Point mutations in a minibinder against a SIMPL domain-containing protein

Target, the SIMPL domain-containing protein of Rheinheimera baltica (possibly a single domain of it): MKTLFGALLLVCSFCALADNSLPANRHIAVRGSAELTTTPDIAVISFMVSSQQATSLDAKKDVDKRVNQFLDGLDAFAVQTAGVTATNLLTEPHYTYDSDGNELLSGYRASRSLSVRLTNIDQLNSLLNFGLEQQINEVKDIRLHSTKNNELRKKVAALAVENAKSNAEAMANAFDATLGKVYSINSNTEHQQGRYERIEVTGSRVDTRNINASAGRYLQATITFKSTVNAVYDLTVN

Starting binder, 76 residues: SDNERMRMIAGIAAFMIRQLLDEAGGPPDDEWEWAVRFPHRGELQVVRVRTLRSQSVLEIYDILVAAFKRKGLLPQ

Predicted complex (target, then binder):
């Protein structure tokens, strides 16, 4: 149909815009990314205390004694009360198995985990040594943080946006075009504090190979913040 | 830095070895072989050392640091 001076003309104009030109579809899709690495200034250490004894009461008493001795010494590391949390004491029967596969009760195991926030990270090795001296059974996890976490997350996101815009400008200019208004943004904000490290230790006496001691320890020497932005810009042809 | 990370790994591994030696028990002159495994620069590192059951965490740490230096993970 030819044009009408009214609503039909407007409808045909909408169709013509969709059919005859690409101005509404002229766009560029780009990705920007950025990464920041920093040195941590806070450590959160998870300790485990466990004991196996003939009775559950004796196992509980042993764990509580060692936990209290450890907690009493934390003042030397300037650990605040709010920086210490503990799980409830857990107690469970412990079984071994005979050659026929039958369960044999061998005692009771009690355990408690502690989380300690260390704000003077230079004392990390000293705190770990103190835990061993106080008969802590295991360091389950060490997480490293920065007091500048929120600041650095914002900075890396801004750098990713800047990178996306720079990429778009460079591409548009190479094709004799100018960036128009931003059409859409999809930010994949990754709130990453960095990678945890896995440390596995296994060992044996010379004449035995059946001791398998494995512990998952995640240690992060640096903190890495990453941000990725996907953006679509309108293009203006020169 | 990489050096700070390597020393921290050695410290953690020394604690882990000491705990395992305490759990195992035995005479103070028992000798043990250990494999310490961790990723570094996209590769799995394996550092092997020997310890006596009687050695302290600090002695085990020194053994690990020396092994890291021999493997090129720390400067001499």
């Amino acid at each position: 149909m030819k044009t009408l001076f009214g609503a039909l003309l407007l409808v045909c104009s909408f169709c013509a815009l969709a059919d005859n030109s690409l101005p509404a579809n002229r766009h560029i899709a780009v990705r920007g990314s950025a990464e920041l690495t920093t040195t941590p200034d806070i450590a959160v250490i998870s300790f485990m205390v466990s004991s196996q004894q003939a009775t559950s009461l004796d196992a509980k008493k042993d764990v509580d004694k060692r936990v209290n001795q450890f907690l009493d010494g934390l003042d030397a590391f300037a650990v605040q009360t709010a920086g210490v949390t503990a799980t409830n004491l857990l107690t469970e029967p412990h079984y071994t198995y005979d050659s026929d596969g039958n369960e044999l009760l061998s005692g009771y195991r009690a355990s408690r985990s502690l989380s300690v926030r260390l704000t003077n990270i230079d004392q990390l090795n000293s705190l770990l040594n103190f835990g061993l001296e106080q008969q802590i059974n295991e360091v389950k996890d060490i997480r490293l943080h920065s007091t500048k976490n929120n600041e650095l997350r914002k900075k890396v996101a801004a750098l990713a946006v800047e990178n996306a815009k720079s990429n778009a400008e460079a591409m548009a200019n190479a094709f004799d075009a100018t960036l128009g208004k931003v059409y859409s943004i999809n930010s994949n904000t990754e709130h990453q504090q960095g990678r945890y490290e896995r440390i596995e230790v296994t060992g044996s006496r010379v004449d035995t190979r059946n001791i398998n001691a494995s512990a998952g320890r995640y240690l992060q020497a640096t903190i890495t913040f990453k941000s990725t932005v996907n953006a679509v810009y309108d293009l203006t042809v020169n | 830095s990489d050096n700070e990370r390597m020393r921290m790994i050695a410290g953690i591994a020394a604690f882990m070895i000491r705990q395992l030696l305490d759990e195992a028990g035995g005479p103070p002159d028992d000798e043990w072989e250990w494999a310490v495994r961790f990723p570094h620069r996209g590769e799995l590192q394996v550092v092997r050392v020997r310890t006596l059951r009687s050695q302290s965490v600090l002695e085990i740490y020194d053994i690990l640091v020396a092994a890291f230096k021999r493997k090129g993970l720390l400067p001499q």

The site centres on target strand residues I199 to R205. Binder strand 1 pairs with this segment through backbone hydrogen bonds, while binder helix 1 lies against target L128, L132, I199, V201, R217 and L219. Binder D30 forms a salt bridge with target R205, and binder helix 2 reaches target L132.

All structures and outcomes here come from a structure prediction model, and none is measured. Each candidate carries one mutation and is compared with the working design, the best binder so far.

(1) Q19→I replaces a helix 1 glutamine that only grazes target V139 and R217. The candidate ranks about level with the starting binder and is not kept. Isoleucine rests against target V139, but this added nonpolar contact appears to be worth little.

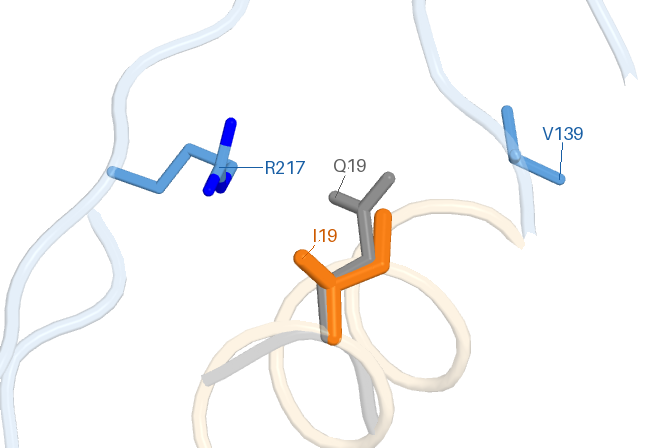
Binder Q19→I beside target V139 and R217, with the old side chain in gray, the new one in orange and target residues in blue. The close-ups each come from a single predicted structure, whose polar contacts are dashed; a bond that most other predictions lack is treated as absent in the text.

(2) A35→P alters a strand 1 residue whose backbone hydrogen-bonds to that of target T202. The mutation is predicted to destabilize the complex and is dropped. The model cannot place the binder with confidence, probably because proline lacks an amide hydrogen and disrupts the strand pairing.

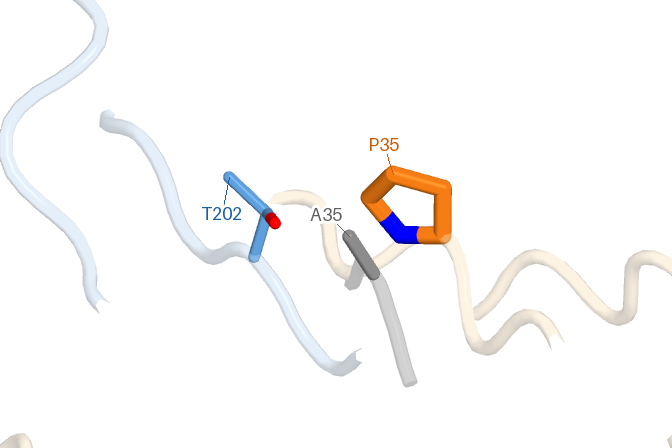
Binder A35→P with target T202.

(3) L20→V shortens a helix 1 side chain in marginal contact with target V201. The ranking is essentially unchanged, and leucine stays. Valine meets target A213, and binder M16, W32 and L58 gain contacts with target G216, A213 and N129, respectively. These additions bring no evident benefit.

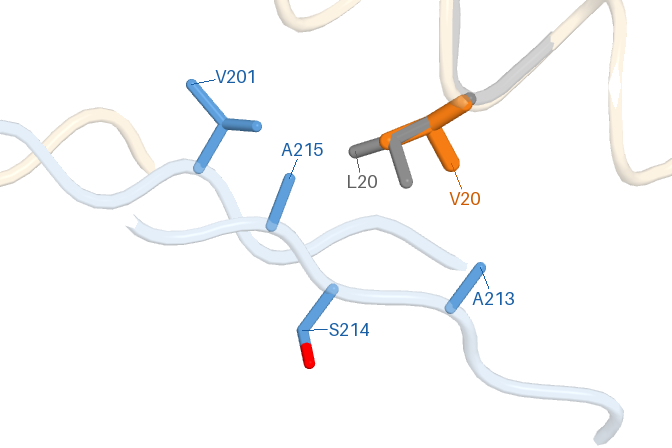
Binder L20→V with target V201, A213, S214 and A215.

(4) W32→Y exchanges the strand 1 aromatic residue that lies along target G203, S204 and R205. By the model, the candidate is about as likely to bind as the working design, and it is set aside. Tyrosine keeps S204 and R205 but loses G203, while helix 1 gains contacts with target E138, S214 and G216. A smaller ring seems adequate here.

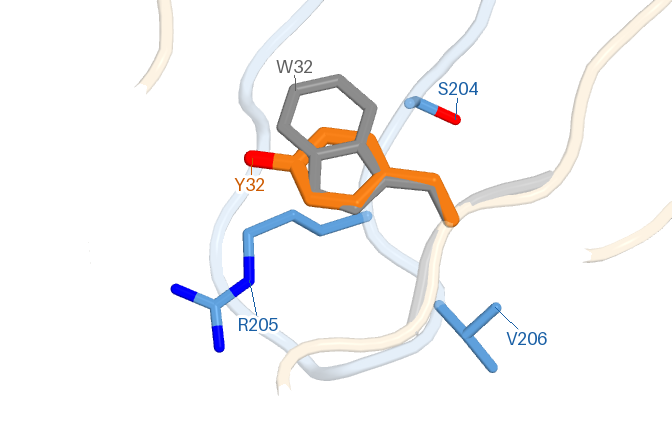
Binder W32→Y with target S204, R205 and V206.

(5) M8→R puts a positive charge at a helix 1 position with no consistent target contact. The candidate ranks higher and becomes the working design. Arginine forms a salt bridge with target E197, which plausibly outweighs repulsion from nearby target R195. The binder also shifts, parting its F15 from target L128 and its V57 from target L132, so the gain may not be purely local.

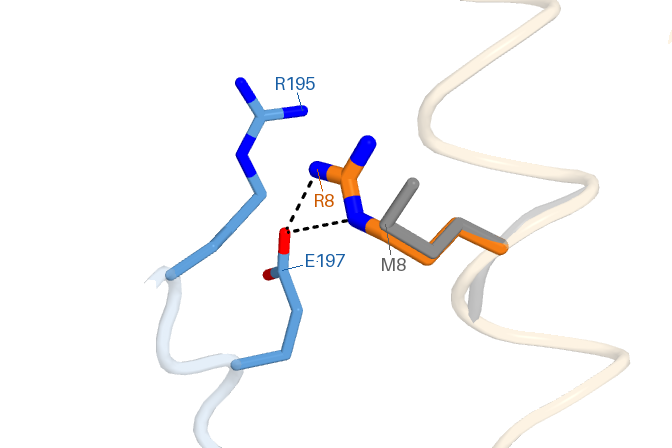
Binder M8→R with target R195 and E197.

(6) V36→F enlarges a strand 1 residue that sits against target V201. The candidate is less likely to bind, by the model, and is discarded. No reliable arrangement of the complex emerges. The ring may be too bulky for the space beside the paired strands.

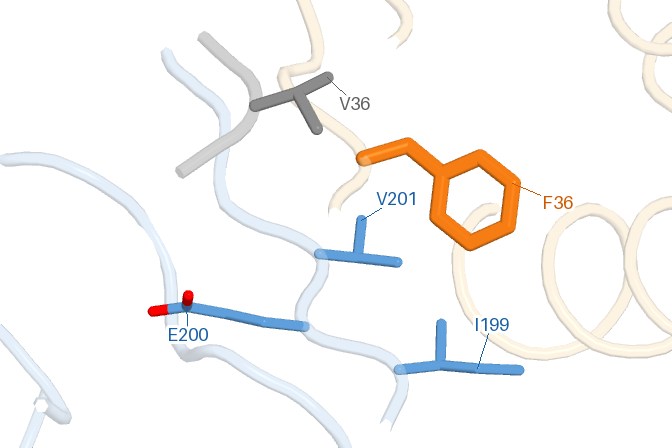
Binder V36→F with target I199, E200 and V201.

(7) A35→T places a branched, polar side chain where the binder backbone pairs with target T202. The candidate ranks about the same, so alanine remains. The backbone hydrogen bond persists. Taken with the proline result, this suggests that the position depends more on its main chain than on its side chain.

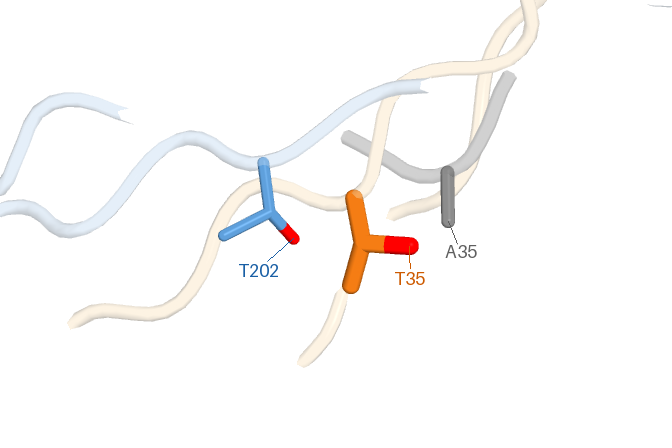
Binder A35→T with target T202.

(8) E31→L removes a charge from a strand 1 residue that touches target V206 and shares a backbone hydrogen bond with it. Predicted stability hardly moves, and the mutation is not retained. Leucine preserves both interactions, so the glutamate's charge seems unimportant.

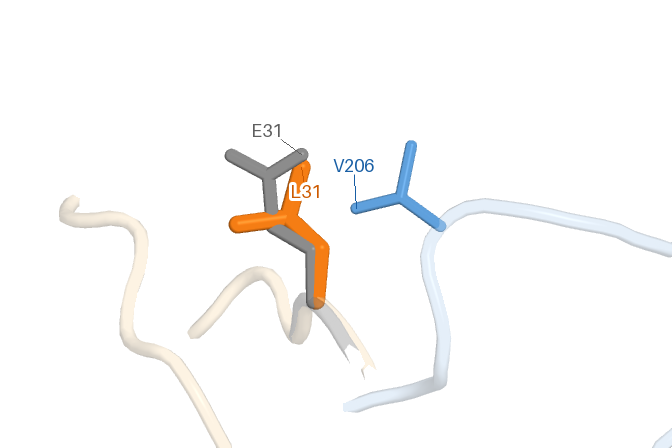
Binder E31→L with target V206.

(9) R5→K swaps the basic residue in helix 1 that makes a salt bridge to target E197. The candidate ranks worse, and arginine stays. Although the charge is conserved, the binder's placement becomes uncertain. Lysine may lack the reach and hydrogen-bonding geometry that arginine offers the carboxylate.

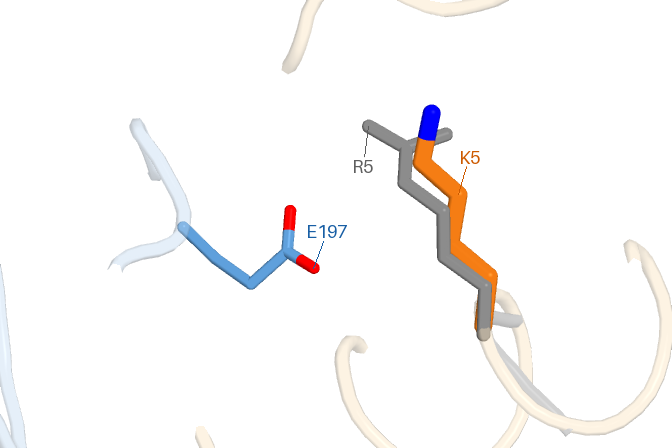
Binder R5→K with target E197, the candidate overlaid on the earlier design's pose.

(10) V57→P changes a helix 2 residue that has no persistent target contact in the working design. The mutation is predicted to stabilize the complex and is carried forward. Proline fits against target L132 and Q135, and its rigid ring may also steady this part of the helix. Binder E4 and R8 now hydrogen-bond to target N125, and R8 touches target L124 while giving up its salt bridge to E197. Binder A24 and G25 lose backbone hydrogen bonds to target R205. The benefit may reflect this wider rearrangement.

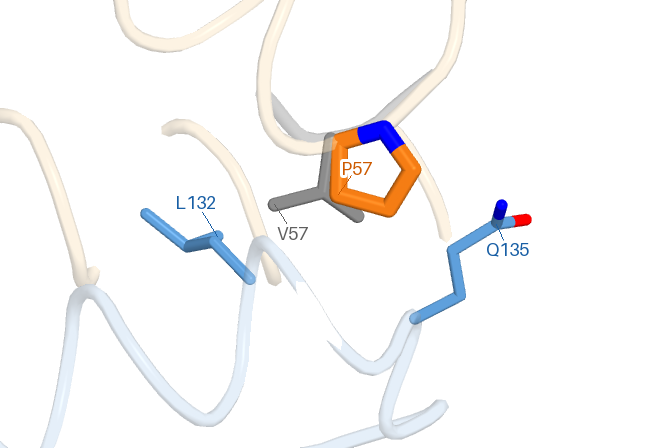
Binder V57→P with target L132 and Q135.

(11) P39→I replaces a strand 1 proline that just brushes target R198. The candidate ranks lower and is dropped. Isoleucine engages R198 no more closely. Elsewhere, binder I12 and P57 lose target L128 and Q135, respectively, and binder E4 approaches the like-charged target D122. Proline may therefore help indirectly, by fixing the backbone's shape.

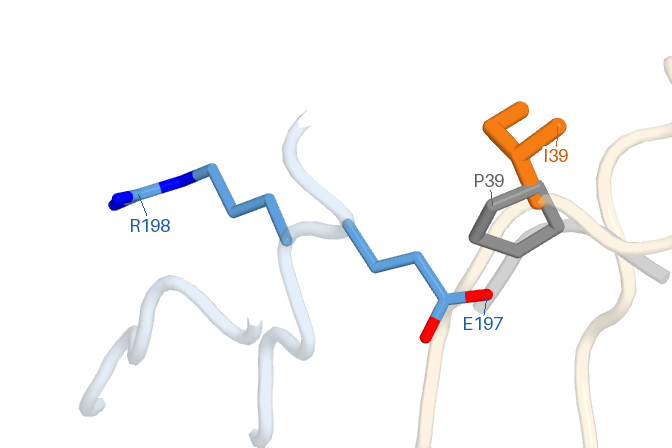
Binder P39→I with target E197 and R198.

(12) Q19→R alters the helix 1 glutamine, which now touches target E138 and hydrogen-bonds to target R217. By the model, this candidate is more likely to bind, and it becomes the working design. Arginine stays against E138 and adds a salt bridge to it. That charge pairing, which isoleucine could not offer, probably outweighs the loss of the R217 bond and of contacts from binder I12 to target L128 and binder M16 to target I199.

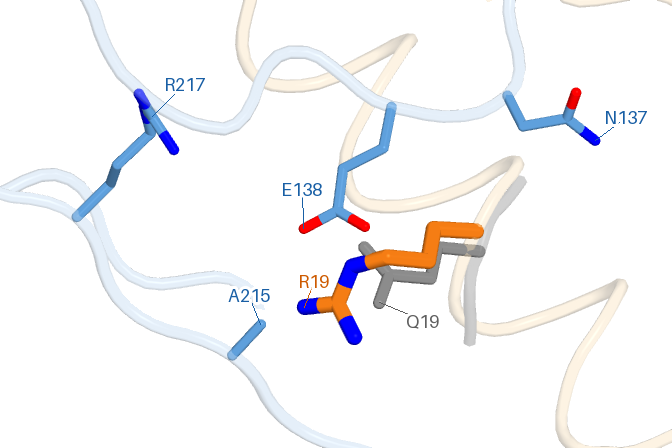
Binder Q19→R with target N137, E138, A215 and R217.

(13) I12→M substitutes a longer, unbranched side chain for a helix 1 residue nestled among target I142, I199 and L219. The candidate ranks far worse and is discarded. Methionine keeps I142 and I199 and reaches target L128 and R217, but loses L219. Binder R8 also leaves target L124, and binder P57 leaves target L132 and Q135. Isoleucine's compact shape probably seats the helix in a way that hydrophobicity alone cannot.

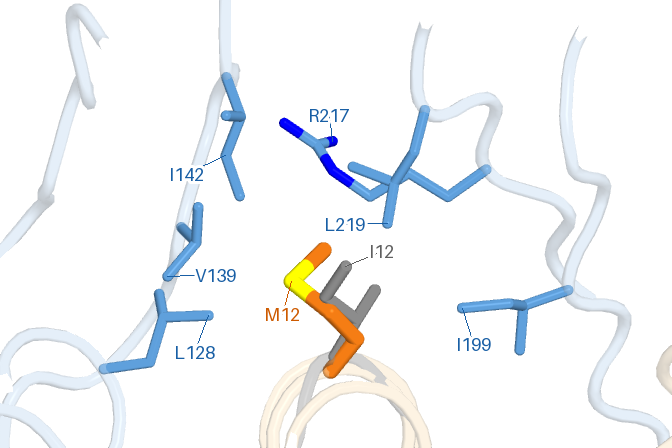
Binder I12→M with target L128, V139, I142, I199, R217 and L219.

(14) W32→R replaces the strand 1 tryptophan, which now spans target G203 to R205 and I211 to A213. The ranking scarcely changes, and tryptophan is retained. Arginine covers less of the target and lies near the positive R205, but it still touches S204 and R205 and hydrogen-bonds to target N212. As with tyrosine, keeping contact with S204 and R205 may be sufficient.

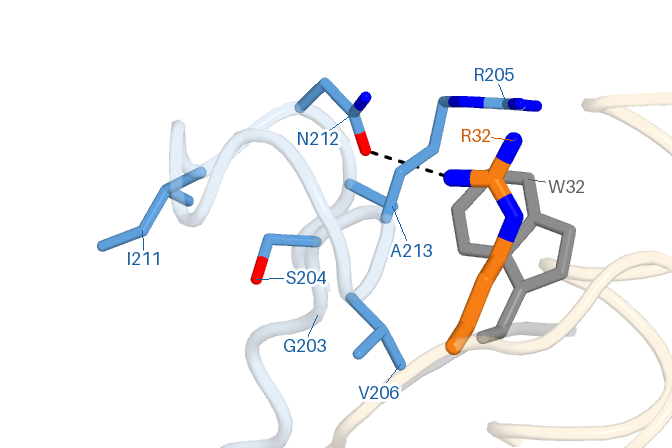
Binder W32→R with target G203 to V206 and I211 to A213.

(15) G11→A adds a methyl group at a helix 1 position that only skims target L132. The candidate ranks better and is adopted as the working design. Alanine contacts target L128. It likely fills a small hydrophobic gap, and it also favors a helix more than glycine does.

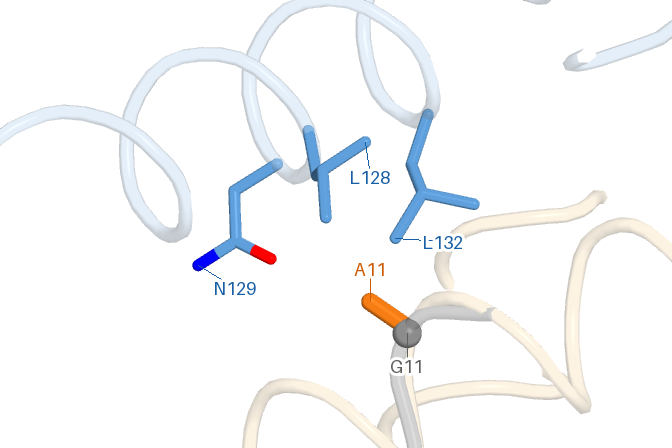
Binder G11→A with target L128, N129 and L132.

(16) F38→P removes a strand 1 aromatic ring in light contact with target R198 and I199. The candidate ranks on a par with the working design and is not kept. Proline only grazes R198. Binder P39 gains contact with target R198 and I199, and binder F15 with target E138, while binder I12 loses target R217. Proline is presumably tolerated because this position, unlike 35, makes no backbone hydrogen bond to the target.

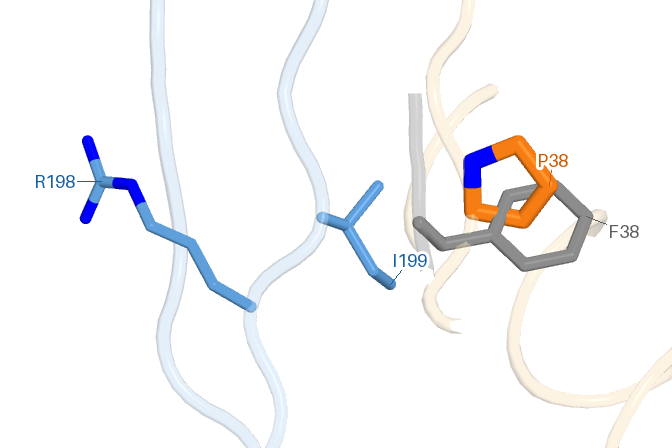
Binder F38→P with target R198 and I199.

The best design is candidate 15, which combines M8→R, G11→A, Q19→R and V57→P. It ranks far higher than the starting binder, and its interface is predicted with confidence.

Final binder: SDNERMRRIAAIAAFMIRRLLDEAGGPPDDEWEWAVRFPHRGELQVVRVRTLRSQSPLEIYDILVAAFKRKGLLPQ

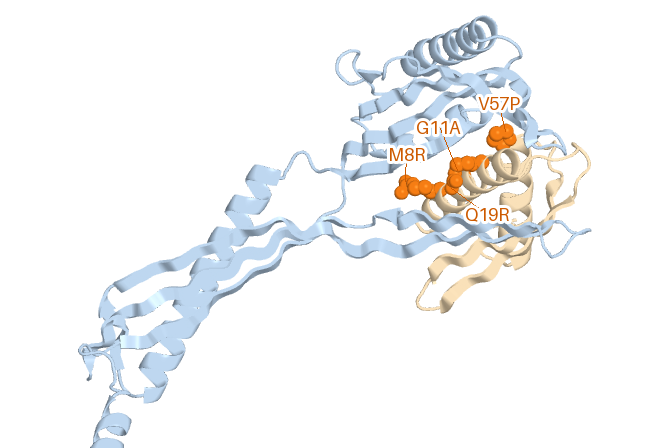
The final complex, with the target in pale blue, the binder in pale orange and side chains that differ from the start as orange spheres.

For this target, the predictions favor a binder whose residues 31, 33, 35 and 37 pair through their backbones with target V206, S204, T202 and E200. Side chains can vary at binder positions 31 and 32, and position 35 accepts alanine or threonine, while position 36 prefers valine to a large ring against target V201. On helix 1, they favor a fitted nonpolar face: binder A11 against target L128, binder I12 among target I142, I199 and L219, and binder F15 and M16 alongside. Arginines flank this face, with binder R5 and R19 pairing with target E197 and E138, and binder R8 hydrogen-bonding to target N125. On helix 2, binder P57 suits target L132 and Q135.

The predictions disfavor proline at binder position 35, phenylalanine at 36, isoleucine in place of P39, and two seemingly conservative swaps: lysine for R5 and, most of all, methionine for I12.